# Tuning a nanobody against a MaoC-like protein

The target is a MaoC-like domain-containing protein from Myxococcia: MALMTLTPAEARELEGRELGVTDWKEVTQELVDLFARATGDRQWIHTDPERAARESPFRRTIAHGYFTLALVPAFFYELLEVRDCRMLINFGANEVRWPAPVPVPSRVRLRARIAEVENTSRSFTLHVEATIEVEGQAKPAMNARVLFRYYV

The starting binder is a nanobody (VHH) of 124 residues: QVQLQESGGGLVQAGGSLRLSCTVSGRISDESTMGWFRQAAGKGREFVAAMILIWEYTYHTDSVKGRFTISKDSAKNTMYLQMNSLKPEDTAVYYCAHADGARVSDTEEEYDNWGQGTQVTVSS

The site is mostly loops. One stretch of the target runs from R54 and E55, in a helix, through S56, P57, F58, R59 and R60. Another supplies P99, A100, P101 and P103, and a third adds Q137, A138 and K139. Together they offer a largely nonpolar patch accompanied by several positive charges.

All structures and outcomes here come from computation, not measurement. Residues are numbered sequentially along each chain, with no antibody numbering scheme. Each round makes one mutation in the parent, meaning the best design so far.

## 1. W55Y

Does W55Y make a better binder than the parent? No, it is predicted to be a far poorer one.

The binder's W55, in CDR2, lies against target F58, A100 and P101. With tyrosine there, the nanobody has no reliable modelled placement, so there are no new contacts to inspect. The smaller ring may cover too little nonpolar surface to hold this particular parent in place.

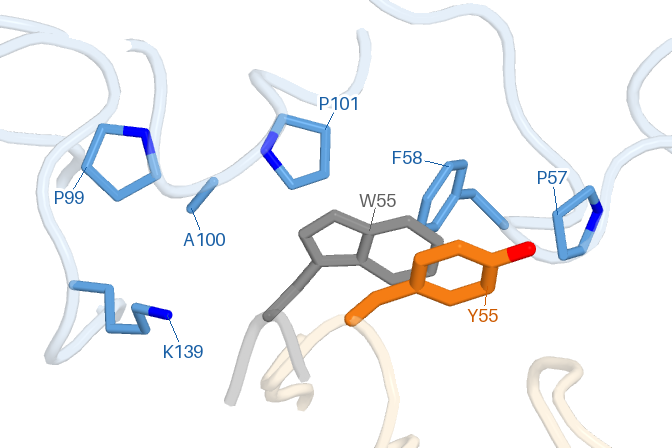
W55Y near target F58, A100 and P101, with the old side chain in gray, the new one in orange and target residues in blue. Here and below, any dashes link polar atoms that lie close in one sampled model; a bond that most other predictions lack is treated as absent in the text.

## 2. E56N

Is E56N worth pursuing? No, it is expected to bind much worse.

In the parent, E56 of CDR2 rests against target K139. Asparagine is shorter and neutral, and the variant's position on the target becomes uncertain. Losing a negative charge beside a lysine is a plausible cause, although the parent shows no salt bridge there.

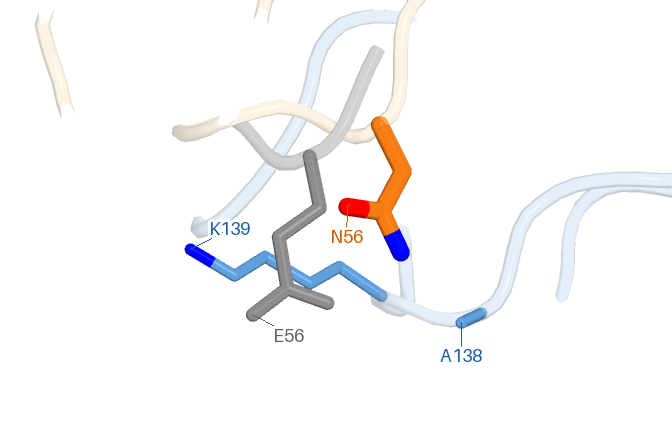
E56N beside target A138 and K139.

## 3. W55F

How does W55F affect the bound state? The modelled complex is greatly destabilised.

Phenylalanine keeps an aromatic ring where the binder's tryptophan meets target F58, A100 and P101, yet no convincing arrangement emerges. Since phenylalanine has no hydroxyl, the setback with tyrosine probably owes more to losing tryptophan's broad ring than to adding a polar group.

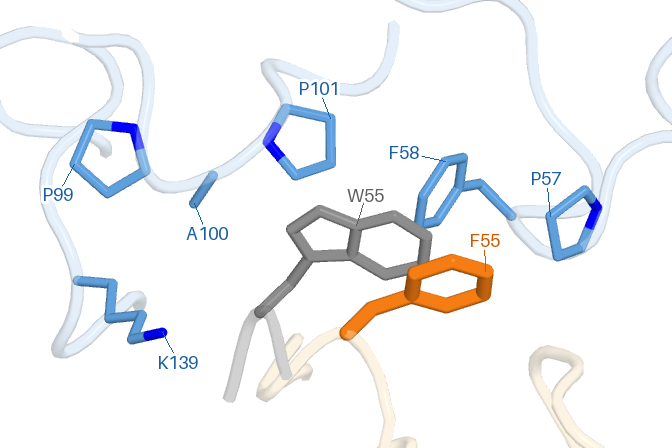
W55F with target F58, A100 and P101 nearby.

## 4. V104I

How does V104I alter the interaction with the target? The predicted interaction is enhanced, and this variant becomes the parent.

The binder's V104, in CDR3, forms a backbone-to-backbone hydrogen bond with target P57 and touches F58 and R59. Isoleucine keeps that bond and now nestles against P57 and R59, giving up the F58 contact and a hydrogen bond from its backbone to R59. Its extra carbon may fit this loop more snugly while preserving valine's branched shape.

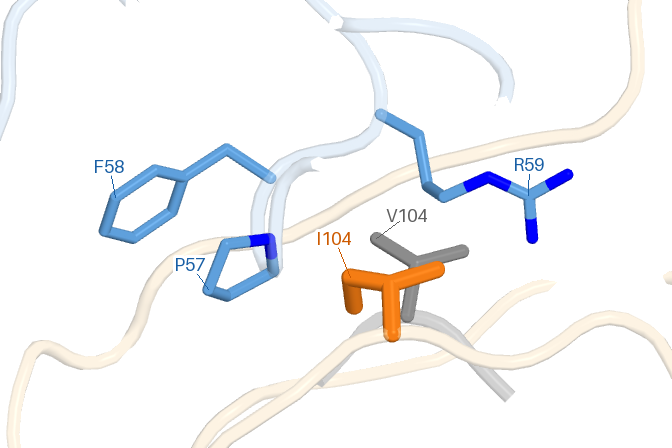
V104I alongside target P57, F58 and R59.

## 5. W55Y

What does W55Y do to binding now that the parent carries I104? Predicted binding becomes stronger, and Y55 is carried forward.

The binder's tyrosine meets target F58, A100 and P101, just as tryptophan does, so these contacts do not explain the reversal from round 1. The only difference in background is V104I. Perhaps a better-seated CDR3 holds the nanobody where the smaller ring fits well. A mutation's value can depend on the rest of the design.

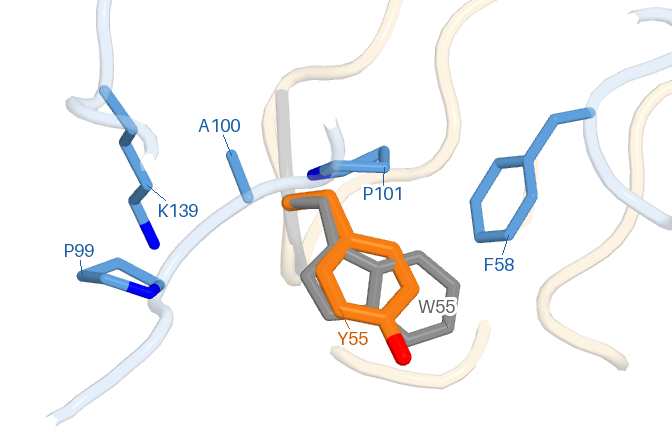
W55Y among target F58, P99, A100, P101 and K139.

## 6. Y55D

Should we expect Y55D to improve the binder? No, expect a steep decline.

Aspartate replaces the ring that covers target F58, A100 and P101, and the nanobody can no longer be placed with confidence. A short, charged group is costly to pull out of water, and this nonpolar patch probably offers little in return.

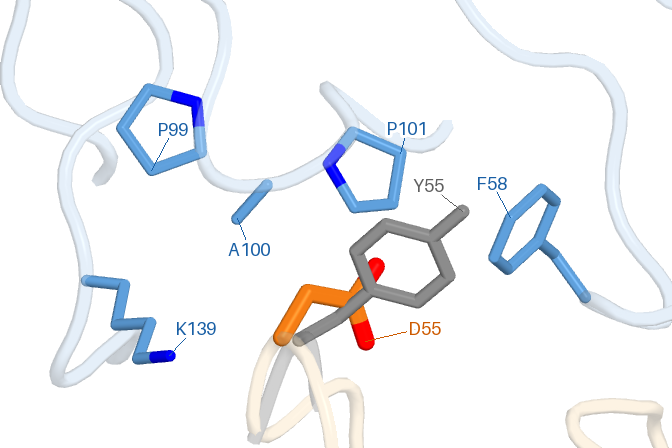
Y55D laid onto the parent's pose, near target F58, A100 and P101.

## 7. Y59D

Is the Y59D version a better binder than the parent? No, it is predicted to be poorer.

In the parent, the binder's Y59, in CDR2, lies against target R59 and R60. Aspartate trades this for a salt bridge with target R59, against which binder D106 now packs too. The new charge pair apparently fails to repay the loss of a broad ring touching both arginines.

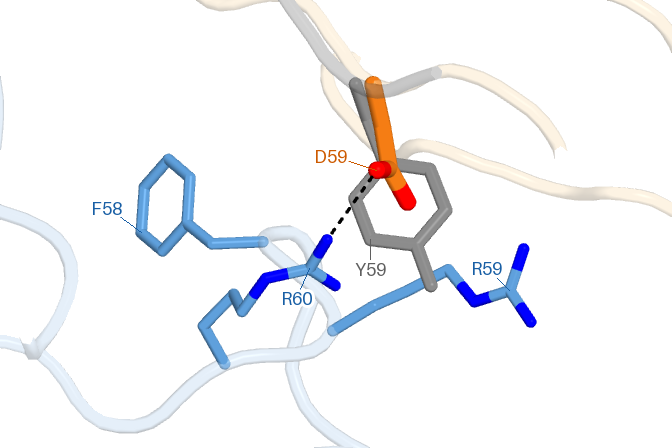
Binder mutation Y59D beside target F58, R59 and R60.

## 8. R103L

Is R103L worth pursuing for binding? No, its computed binding is far worse.

The binder's R103, in CDR3, leans on target P57 and donates a hydrogen bond to the backbone of target E55. Leucine keeps the proline contact but cannot make that bond. Arginine's reach, charge or hydrogen bonding could each matter, and this mutation removes them together.

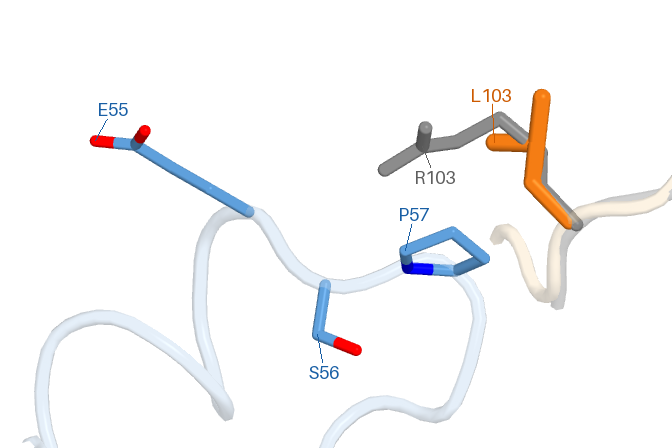
R103L next to target E55, S56 and P57.

## 9. A102L

What is the impact of A102L on the bound state? It is predicted to be destabilised.

The binder's A102, in CDR3, only grazes target P57, and leucine does no more. The contacts do not explain the decline, though extra bulk might disturb the loop's own shape.

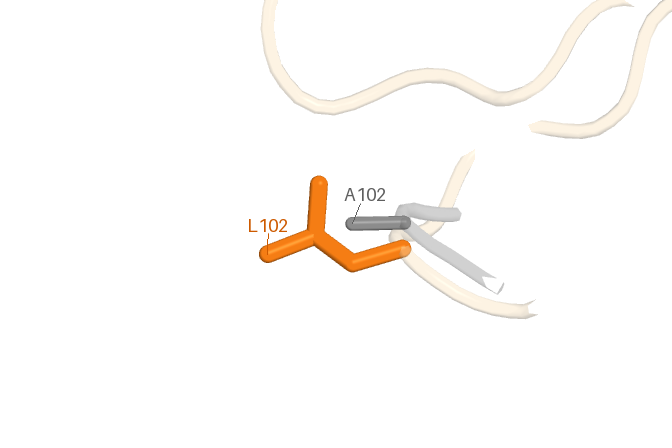
A102L, with no target residue close enough to be drawn.

## 10. Y59R

How does Y59R change the interaction? The modelled interaction is sharply diminished.

Where the binder's tyrosine spans target R59 and R60, the new arginine hardly reaches target R59. That target residue also loses its salt bridge to binder D106 and has binder R103's positive charge close by, though it gains a hydrogen bond from the I104 backbone. With both aspartate and arginine falling short, the lost ring is the likely common cost, and repulsion may add to it here.

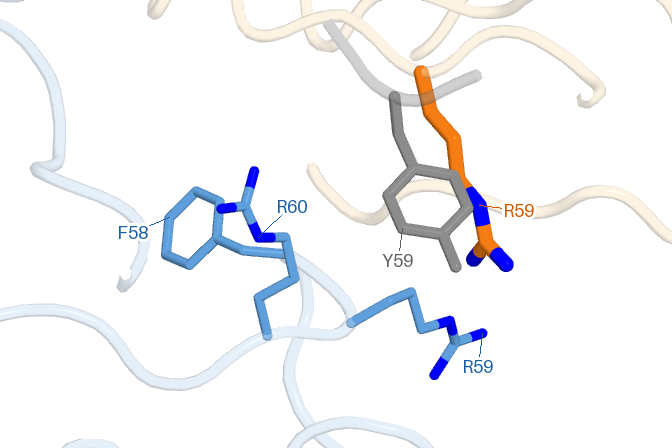
Binder mutation Y59R near target F58, R59 and R60.

## 11. Y55V

What consequence does Y55V have for binding? Predicted binding becomes much weaker.

Valine removes the binder's ring from target F58, A100 and P101, and no dependable model of the complex results. Because valine is nonpolar, charge alone seems unlikely to explain round 6. This position appears to need a large, flat side chain.

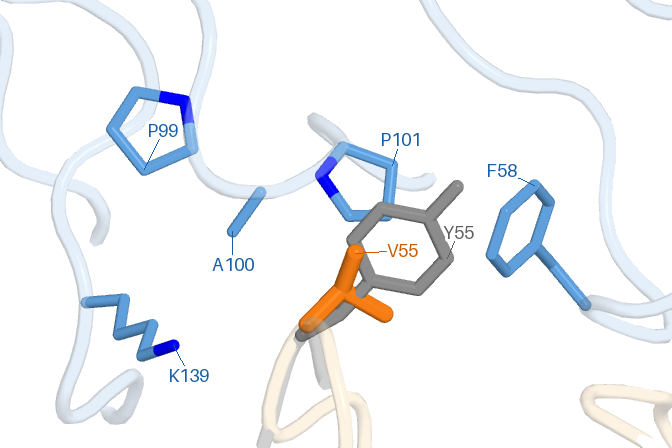
Y55V laid onto the parent's pose, beside target F58, A100 and P101.

## 12. D106F

If we introduce D106F, should the binder improve? Yes, improvement is expected, and F106 joins I104 and Y55 in the parent.

The binder's D106, in CDR3, forms a salt bridge with target R59, whereas phenylalanine packs against that arginine. The I104 backbone also regains its hydrogen bond to target R59, although binder R103 now brings a like charge nearby. Aromatic rings pair well with arginine's flat, charged end and its carbon chain, which may outweigh a salt bridge that must compete with water.

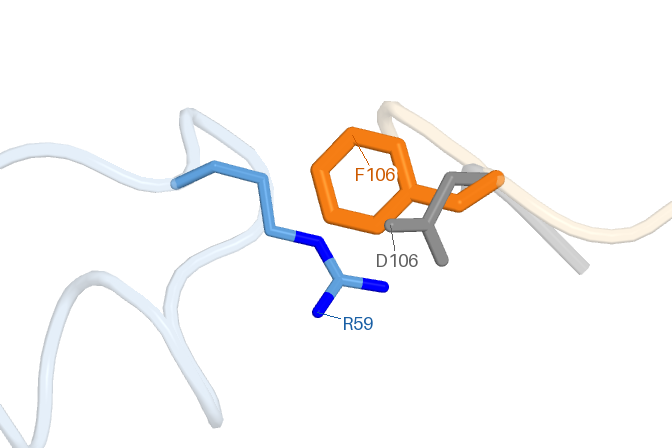
D106F beside target R59.

## 13. I54Q

Does I54Q give a better binder? No, the two are predicted to be on par, so the parent keeps I54.

This CDR2 residue hydrogen bonds to target K139 through its backbone, and glutamine does the same. A contact that does not use the side chain plausibly explains the tolerance.

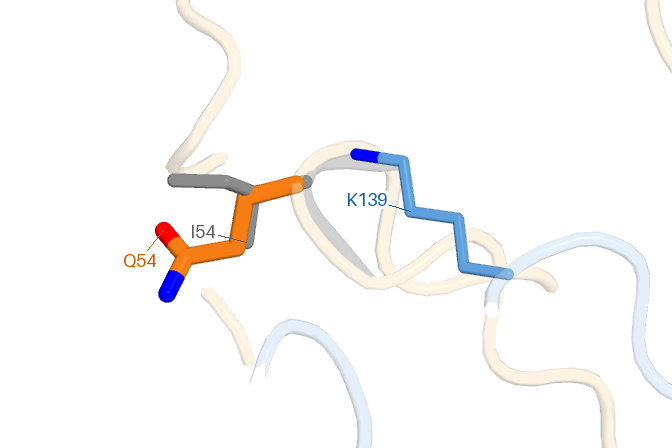
I54Q next to target K139.

## 14. Y57L

Is the Y57L variant worth taking further? No, it is predicted to bind far worse.

The binder's Y57, in CDR2, sits against target F58, P101 and P103 and hydrogen bonds to the F58 backbone. Leucine touches the same residues but lacks the hydroxyl for that bond, and binder E56 also loses contact with target A138. Nonpolar contact alone seems insufficient, and tyrosine may help position the surrounding loop.

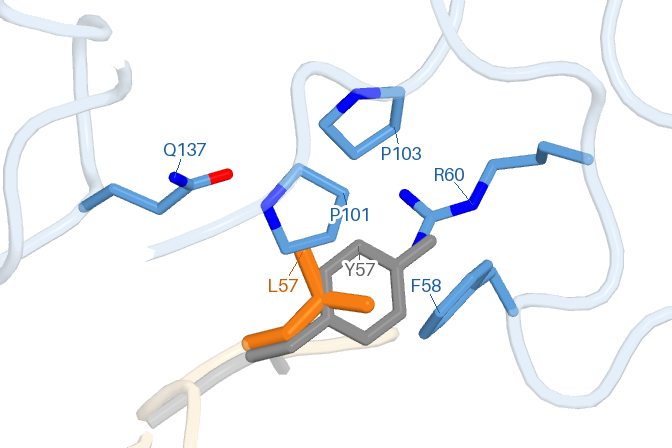
Y57L among target F58, R60, P101, P103 and Q137.

## 15. T33S

How does T33S affect the bound state? The modelled stability is essentially unaltered, and the parent keeps T33.

Neither threonine nor serine at this CDR1 position makes a consistent contact with the target. Binder R103 loses its hydrogen bond to the target E55 backbone at no evident cost, which suggests that this bond alone does not explain round 8.

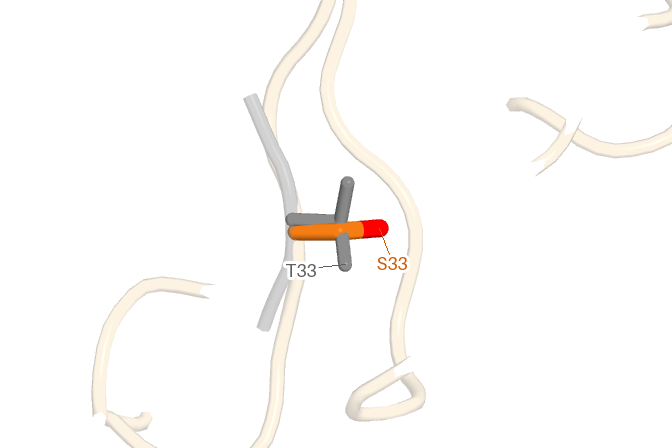
T33S, with no target residue near enough to be drawn.

## The final design

The best design carries W55Y, V104I and D106F: QVQLQESGGGLVQAGGSLRLSCTVSGRISDESTMGWFRQAAGKGREFVAAMILIYEYTYHTDSVKGRFTISKDSAKNTMYLQMNSLKPEDTAVYYCAHADGARISFTEEEYDNWGQGTQVTVSS

It is predicted to bind far better than the start, and its interface is modelled with confidence.

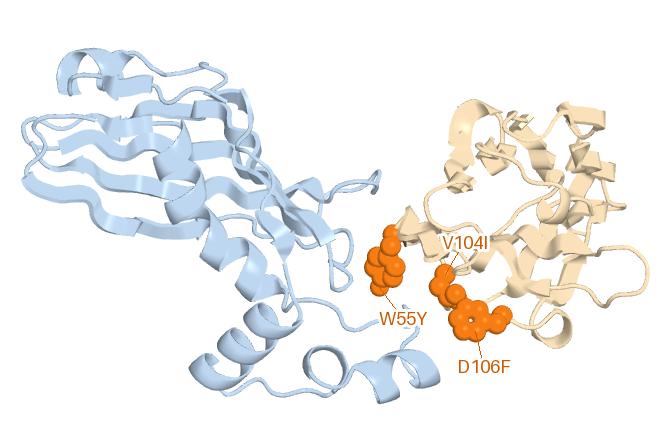
The whole final complex, with the target in pale blue, the binder in pale orange and the side chains changed by W55Y, V104I and D106F as orange spheres.

## What this target wants from a binder

The predictions favor aromatic CDR2 side chains over the patch formed by target F58, A100, P101 and P103, with binder I52 also touching F58. Binder position 55 does best with tyrosine once I104 is present, and with tryptophan before that. Position 57 favors tyrosine, which combines packing with a hydrogen bond, and position 56 prefers glutamate to asparagine beside target K139.

Along target P57 to R60, the predictions favor arginine at binder position 103, isoleucine at 104, and rings at 59 and 106. Although target R59 is positively charged, an aromatic partner does better than aspartate at both of the latter positions.

The predictions argue against small side chains at binder position 55, either charge at 59, and leucine at 57, 102 or 103. Positions 33 and 54 tolerate the mutations tried but gain nothing from them.